The binder covered a patch of its target where the end of a helix runs into an acidic loop and then a strand, with a second loop alongside. The target was the ribosomal processing cysteine protease Prp from an unclassified Oscillospiraceae bacterium, and the binder was a nanobody. All structures and binding effects described here were computed, and none was measured.

Target sequence: MIRATVYRRTADQSFKGLRILGHAGYEQYGKDIVCAGVSALVVNLVNAIEQLTDDPIVVQTDEAQGLIEFKFCRQAGHDATLLMQACIMGLEAIQQEHSDYIRLLFKEV

Starting nanobody, numbered sequentially along the chain: EVQLVESGGGVVQPGGSLRLSCVASRILPDDSRMAWYRQTPGNQRDWLATIRNEERILYADSVKGRFTVSRDNAKNTVYLQMNSLRPEDTALYYCRDRRNGYWGQGTLVTVSS

In silico complex, binder last:
Amino acid sequence: MIRATVYRRTADQSFKGLRILGHAGYEQYGKDIVCAGVSALVVNLVNAIEQLTDDPIVVQTDEAQGLIEFKFCRQAGHDATLLMQACIMGLEAIQQEHSDYIRLLFKEV
Amino acid sequence: EVQLVESGGGVVQPGGSLRLSCVASRILPDDSRMAWYRQTPGNQRDWLATIRNEERILYADSVKGRFTVSRDNAKNTVYLQMNSLRPEDTALYYCRDRRNGYWGQGTLVTVSS
Repeated sequence: MIRATVYRRTADQSFKGLRILGHAGYEQYGKDIVCAGVSALVVNLVNAIEQLTDDPIVVQTDEAQGLIEFKFCRQAGHDATLLMQACIMGLEAIQQEHSDYIRLLFKEV
Repeated sequence: EVQLVESGGGVVQPGGSLRLSCVASRILPDDSRMAWYRQTPGNQRDWLATIRNEERILYADSVKGRFTVSRDNAKNTVYLQMNSLRPEDTALYYCRDRRNGYWGQGTLVTVSS
């Protein structure tokens, strides 16, 4: 199962980052499709924040764990917030169609 | 493809200064977003500064007032002037073009008392 965690600040609910953890595995057809969809959405989000906004982020990956994590170094601006919302919309859609393979979580920090 | 080569690292006493350079293999667009990071062993890379142009410069709070980023587009070079260096500034320093995911080998800065 893939765990997608969206981090928010308690004070104002602004986004702090996103963490994707877990493997879909190569042996299961449905897991491969979900893994590819989640990876495409998250890689696009990271690239869009870096190329289209001035908001600094730090990215961590670990291929063995299926980890992709990024954090905003400062409070995200309007455009990066909109990009986060678009990515979350996509992850929610994947979860609705493939609820056995992905869980989207929200955590306040 | 853009290749980035960092240089100018070395050993310096606390309170000292160093100027790092990052040379690009191709002409950097005037509006490219160039950034400096640093990393200590066992830790994630820390963002230090981003420059798009002379009017769009951001610094991390930990280095604001001590570090200055600049660029010389005629030389395809980004600089990091580091003043008032402290032992905790000891790290491997990286330059990045934010449009791609490539990192150089970095340049080592050692601040020893």

At the outset, the nanobody's Arg33 (CDR1) and Arg52 (CDR2) formed salt bridges with the target's loop residue Asp54. In CDR3, Arg96 paired with the target's Glu50, while Arg98 hydrogen-bonded to backbone around the helix end. This design served as the first lead.

Isoleucine in place of both Leu58 and Tyr59, with serine in place of Arg98, left the nanobody a far weaker predicted binder. No reliable bound arrangement emerged. Serine is too short to reproduce Arg98's hydrogen bonds to the target's Ile49, Glu50 and Thr53 through Asp55, a plausible cause, although the CDR2 mutations may have contributed.

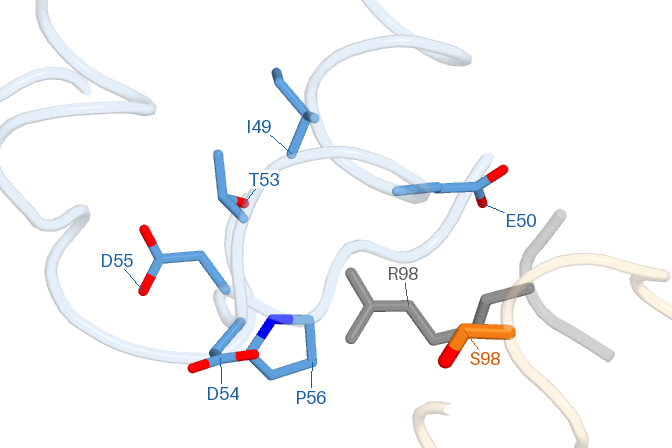
Serine in place of Arg98 beside target Ile49, Glu50 and Thr53 to Pro56, with the old side chain gray, the new one orange and target residues blue. These views use one predicted model apiece and draw its polar contacts as dashes; the text follows the consensus of the predictions, so the two can differ.

With lysine in place of both Arg56 and Arg96, predicted binding surpassed that of the current lead. Arg56, in CDR2, had only grazed the target's Asp54, whereas Lys56 lay against it and formed a salt bridge. Lys96 preserved the pairing with target Glu50. The new bridge may explain the gain, and both mutations were carried forward.

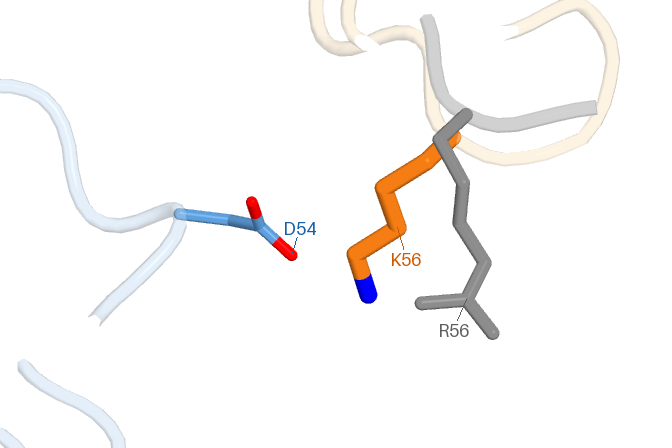
Lysine in place of Arg56, with target Asp54.

Carrying leucine in place of Thr50, the nanobody was predicted to bind better and became the current lead. This CDR2 position traded a faint touch on the target's Pro56 for one on Asp54. The binder's Lys56 salt bridge and Leu58 and Arg98 contacts with Asp54 disappeared, so the contacts did not explain the improvement.

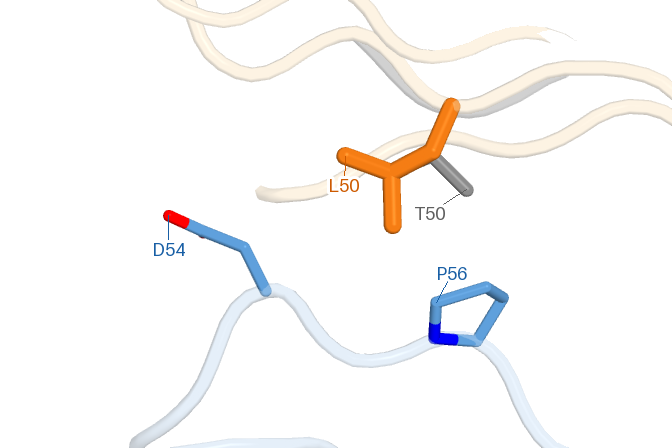
Leucine in place of Thr50, with target Asp54 and Pro56.

Histidine in place of Lys56 and lysine in place of Arg98 made a much weaker binder in the model. His56 hardly reached the target's Asp54. Lys98 gained a salt bridge to target Glu50 but kept backbone hydrogen bonding only at Asp55. Charge alone apparently could not substitute for arginine's broad, hydrogen-bonding guanidinium group.

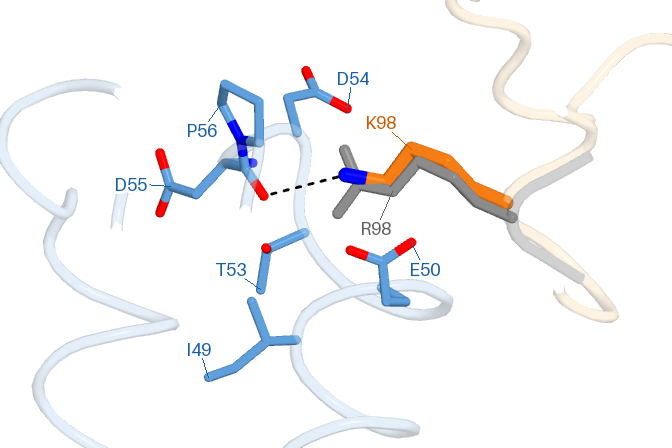
Lysine in place of Arg98, with target Ile49, Glu50 and Thr53 to Pro56.

Computed binding by the design with tyrosine in place of Leu50, arginine in place of Glu55 and phenylalanine in place of Tyr59 exceeded that of the current lead. Tyr50 rested against the target's Asp54 and hydrogen-bonded to it, while the binder's Arg33 shifted its packing from Asp54 to Gln51. Arg55 made no lasting contact, and Phe59 only brushed target Arg74. Tyrosine seemed the likeliest contributor, and all three mutations passed into the new lead.

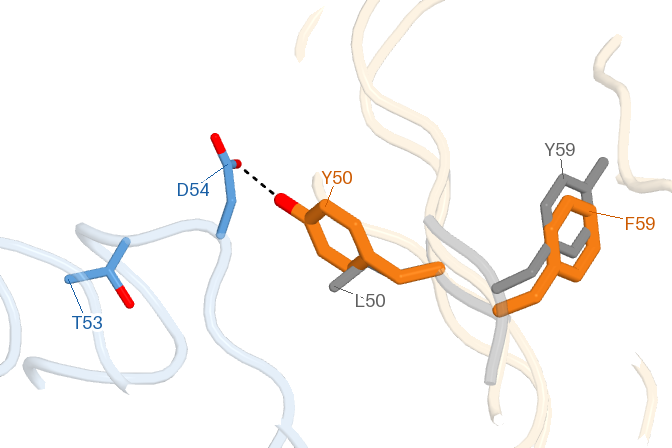
Tyrosine in place of Leu50 and phenylalanine in place of Tyr59, with target Thr53 and Asp54.

With lysine in place of Phe59, methionine in place of Arg98 and lysine in place of Arg99, the nanobody was expected to bind far worse. Both lysines made backbone hydrogen bonds to the target. Met98 still touched target Glu50, but its side chain cannot donate hydrogen bonds, and the arginine's network vanished. The binder's Arg33 also lost its bridge to Asp54.

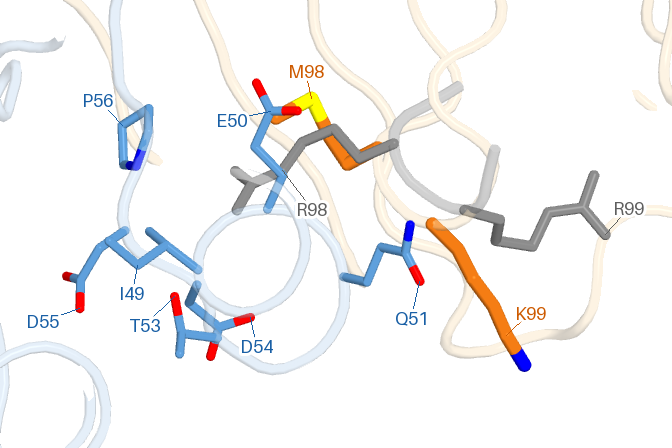
Methionine in place of Arg98 and lysine in place of Arg99, with target Ile49 to Gln51 and Thr53 to Pro56.

Asparagine in place of both Lys56 and Arg98 greatly weakened predicted binding. Asn56 scarcely met the target's Asp54, and Asn98 lay against Glu50 without any of the backbone hydrogen bonds. Asparagine can donate such bonds, so it probably lacked the reach.

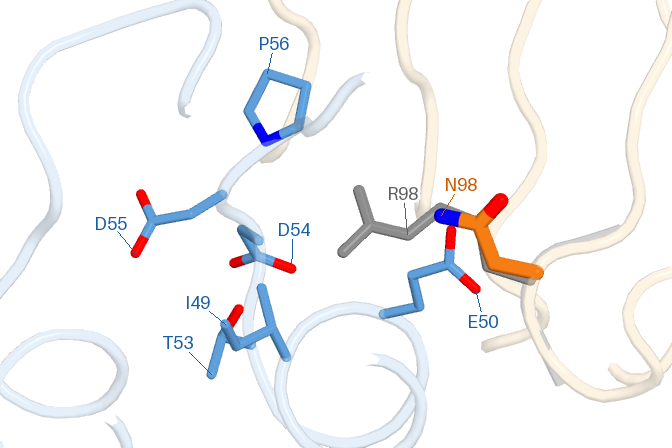
Asparagine in place of Arg98, with target Ile49, Glu50 and Thr53 to Pro56.

With threonine in place of Tyr50, modelled binding trailed the current lead by a wide margin. The hydrogen bond and packing with the target's Asp54 gave way to a slight touch on Pro56, and the binder's Arg33 lost its packing against Gln51 and Leu52. Renewed Asp54 contacts from Leu58 and Arg98 did not compensate. As a lone mutation, this showed that Tyr50 mattered.

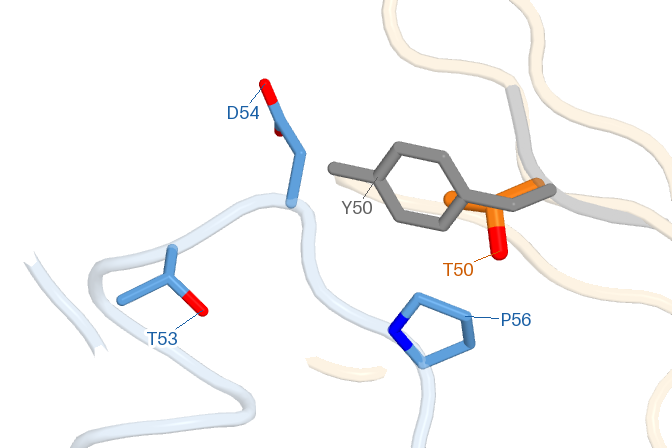
Threonine in place of Tyr50, with target Thr53, Asp54 and Pro56.

Carrying glutamate in place of both Arg33 and Tyr50, and lysine in place of Arg98, the nanobody was predicted to bind much worse. The model found no dependable complex. Both glutamates occupied positions that had contacted the target's Asp54, making charge repulsion a reasonable suspicion.

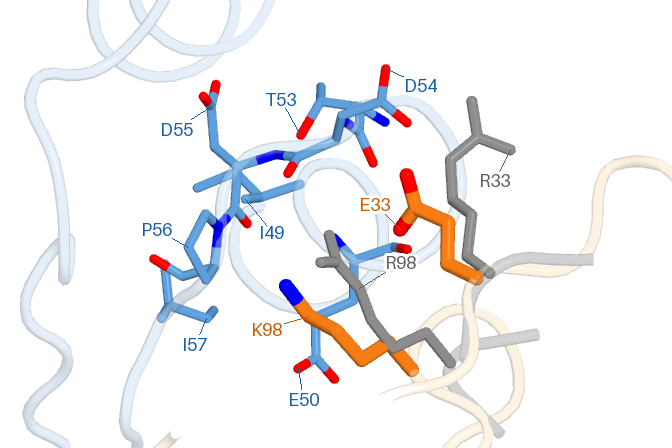
Lysine in place of Arg98 and glutamate in place of Arg33, laid onto the earlier design's pose, with target Ile49, Glu50 and Thr53 to Ile57.

Asparagine in place of Tyr50 and histidine in place of Arg99 gave a far weaker predicted binder. His99 kept the backbone hydrogen bond to the target's Gln51. Asn50 bonded to the backbone of Asp54 but lacked the ring's packing, and the binder's Lys56 lost its packing there too. Its Lys64 also approached the like-charged target Arg74, which may have added to the cost.

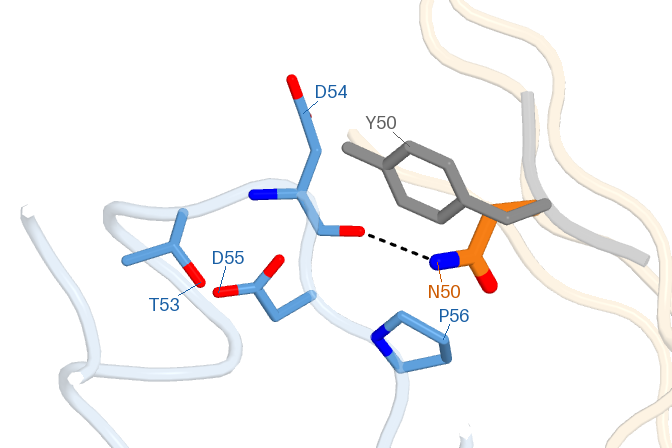
Asparagine in place of Tyr50, with target Thr53 to Pro56.

Computed binding with lysine in place of Arg33, threonine in place of Tyr50 and arginine in place of Lys96 fell far behind the current lead. No trustworthy pose was obtained, although every charge was preserved. Thr50 had been costly alone, so the effect of Lys33 could not be separated out.

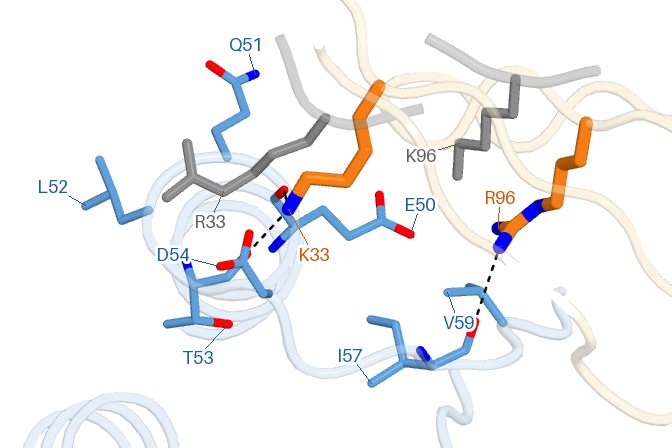
Lysine in place of Arg33 and arginine in place of Lys96, with target Glu50 to Asp54, Ile57 and Val59.

With isoleucine in place of Arg33, threonine in place of Tyr50 and tyrosine in place of Phe59, the nanobody bound far worse in the prediction. Its placement was again uncertain. Isoleucine could supply neither Arg33's salt bridge to target Asp54 nor its hydrogen bonds to the Gln51 and Thr53 backbone, though Thr50 again clouded the comparison.

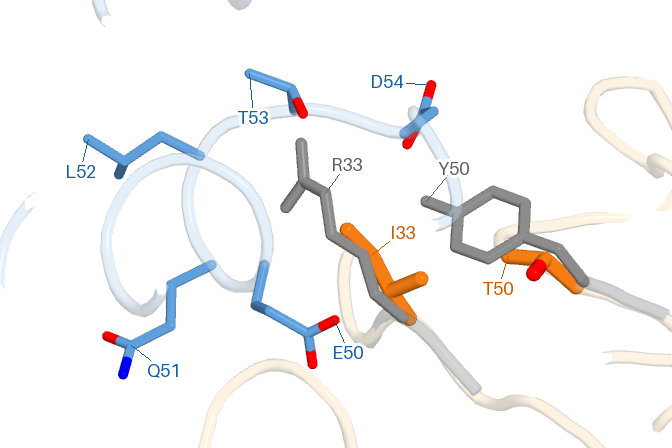
Isoleucine in place of Arg33 and threonine in place of Tyr50, with target Glu50 to Asp54.

Leucine in place of both Arg52 and Phe59 left a much weaker predicted binder. The calculation settled on no convincing pose. Phe59 had hardly engaged the target, whereas Arg52 had paired with its Asp54, so the missing charge was the more natural suspect.

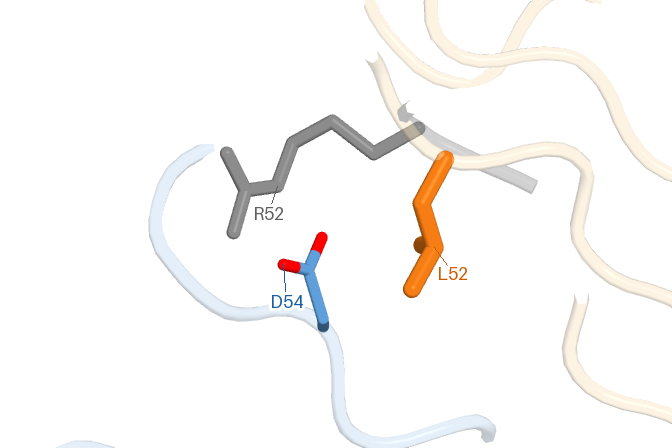
Leucine in place of Arg52, with target Asp54.

With lysine in place of Arg52 and glutamate in place of Leu58, expected binding lagged far behind the current lead. Glu58 turned packing against the target's Arg74 into a salt bridge, and the binder's Arg98 gained one with Glu50. The shorter Lys52, however, only skimmed Asp54. The new pairs evidently did not make up for what was lost.

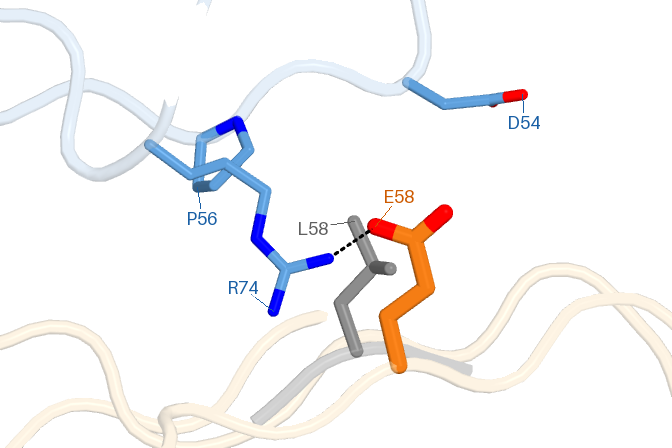
Glutamate in place of Leu58, with target Asp54, Pro56 and Arg74.

Carrying leucine in place of Tyr50, the nanobody was predicted to bind worse, though the drop was smaller than with threonine. Leu50 made only glancing contact with the target's Asp54, and the binder's Arg33 shifted its packing from Gln51 and Leu52 back to Asp54. The order of tyrosine, leucine and threonine suggested that bulk helped here, and that a hydroxyl able to reach the aspartate helped further.

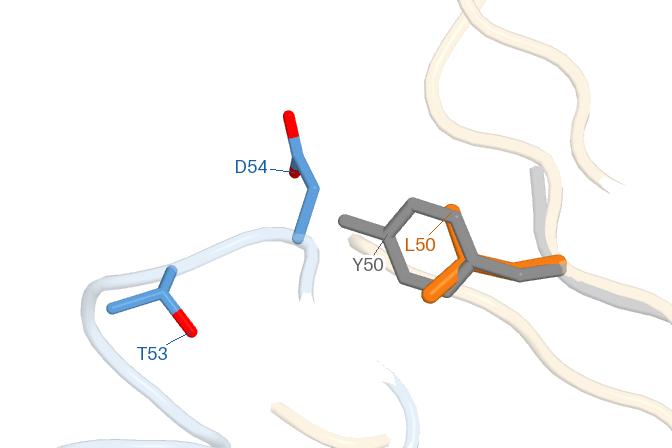
Leucine in place of Tyr50, with target Thr53 and Asp54.

Tyrosine in place of Arg33, with aspartate in place of both Phe59 and Arg98, made a far weaker binder in the model. No credible docking resulted. Asp98 probably faced repulsion from the target's Glu50 and backbone carbonyls, while Tyr33 offered no charge to its Asp54.

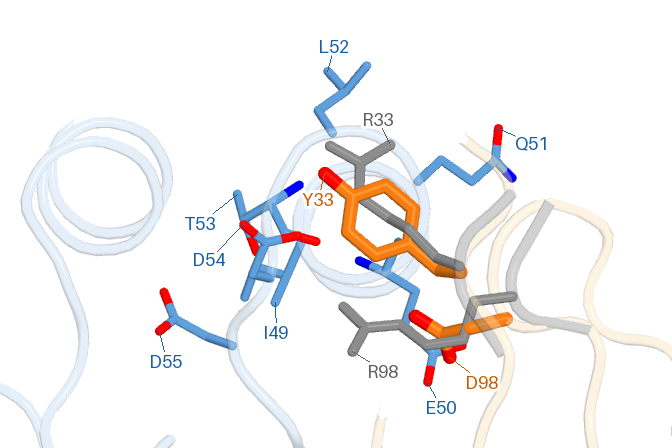
Aspartate in place of Arg98 and tyrosine in place of Arg33, laid onto the earlier design's pose, with target Ile49 to Asp55.

Predicted binding with threonine in place of Arg33, asparagine in place of Tyr50 and histidine in place of Arg52 fell well short of the current lead, by a large margin. Thr33 and Asn50 hydrogen-bonded to the target's Asp54, and His52 grazed it, but both arginine salt bridges were gone. Small polar groups seemed poor substitutes for charge and packing.

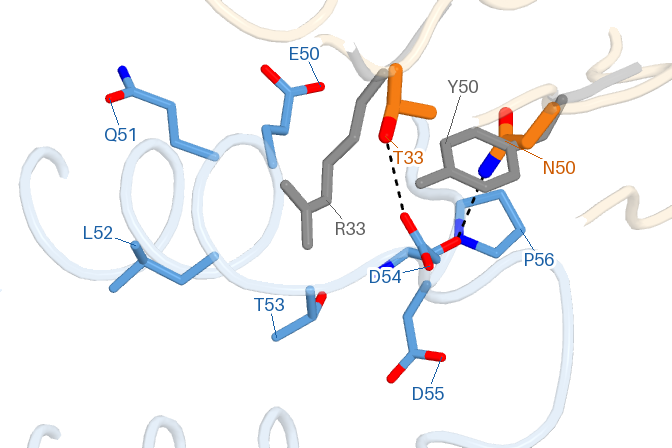
Threonine in place of Arg33 and asparagine in place of Tyr50, with target Glu50 to Pro56.

With leucine in place of Phe59, the nanobody was predicted to bind about as well as the current lead, which was retained. Leu59 reached the target's Arg74 through a backbone hydrogen bond, needing no particular side chain. This tolerance pointed to Arg52 as the main loss in the earlier double-leucine design.

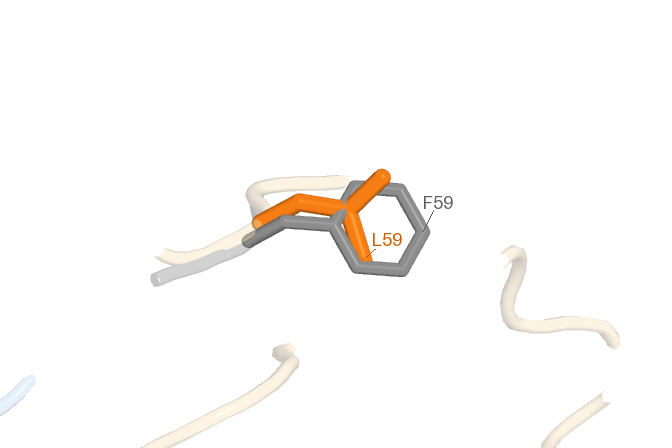
Leucine in place of Phe59, with no target residue close enough to be drawn.

The best design overall differed from the start by Tyr50, Arg55, Lys56, Phe59 and Lys96. It had a confidently modelled interface and far better predicted binding than the starting nanobody.

Final sequence: EVQLVESGGGVVQPGGSLRLSCVASRILPDDSRMAWYRQTPGNQRDWLAYIRNERKILFADSVKGRFTVSRDNAKNTVYLQMNSLRPEDTALYYCKDRRNGYWGQGTLVTVSS

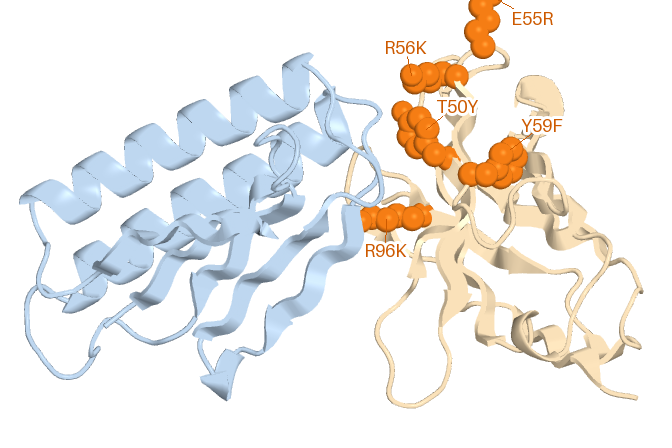
The whole final complex, with the target pale blue, the binder pale orange and side chains that differ from the start as orange spheres.

The predictions favored a binder that surrounded the target's Asp54, with arginines at binder positions 33 and 52 for salt bridges, tyrosine at 50 for packing and a hydrogen bond, and lysine at 56 alongside. At the helix end, they favored arginine at 98 to bond with exposed backbone and a positive residue at 96 facing target Glu50. The case for Tyr50 was the most direct, since the arginines were only replaced alongside other mutations.

The binder's Trp47 against target Pro56, Cys73 and Arg74, and its Tyr37 against the Ile57 backbone, supported the interface but were never varied. Position 59 accepted phenylalanine or leucine, and position 99 made its hydrogen bond through backbone. The predictions argued against shrinking Tyr50, placing acidic side chains near the target's acidic loop, or replacing Arg33, Arg52 or Arg98, even with lysine.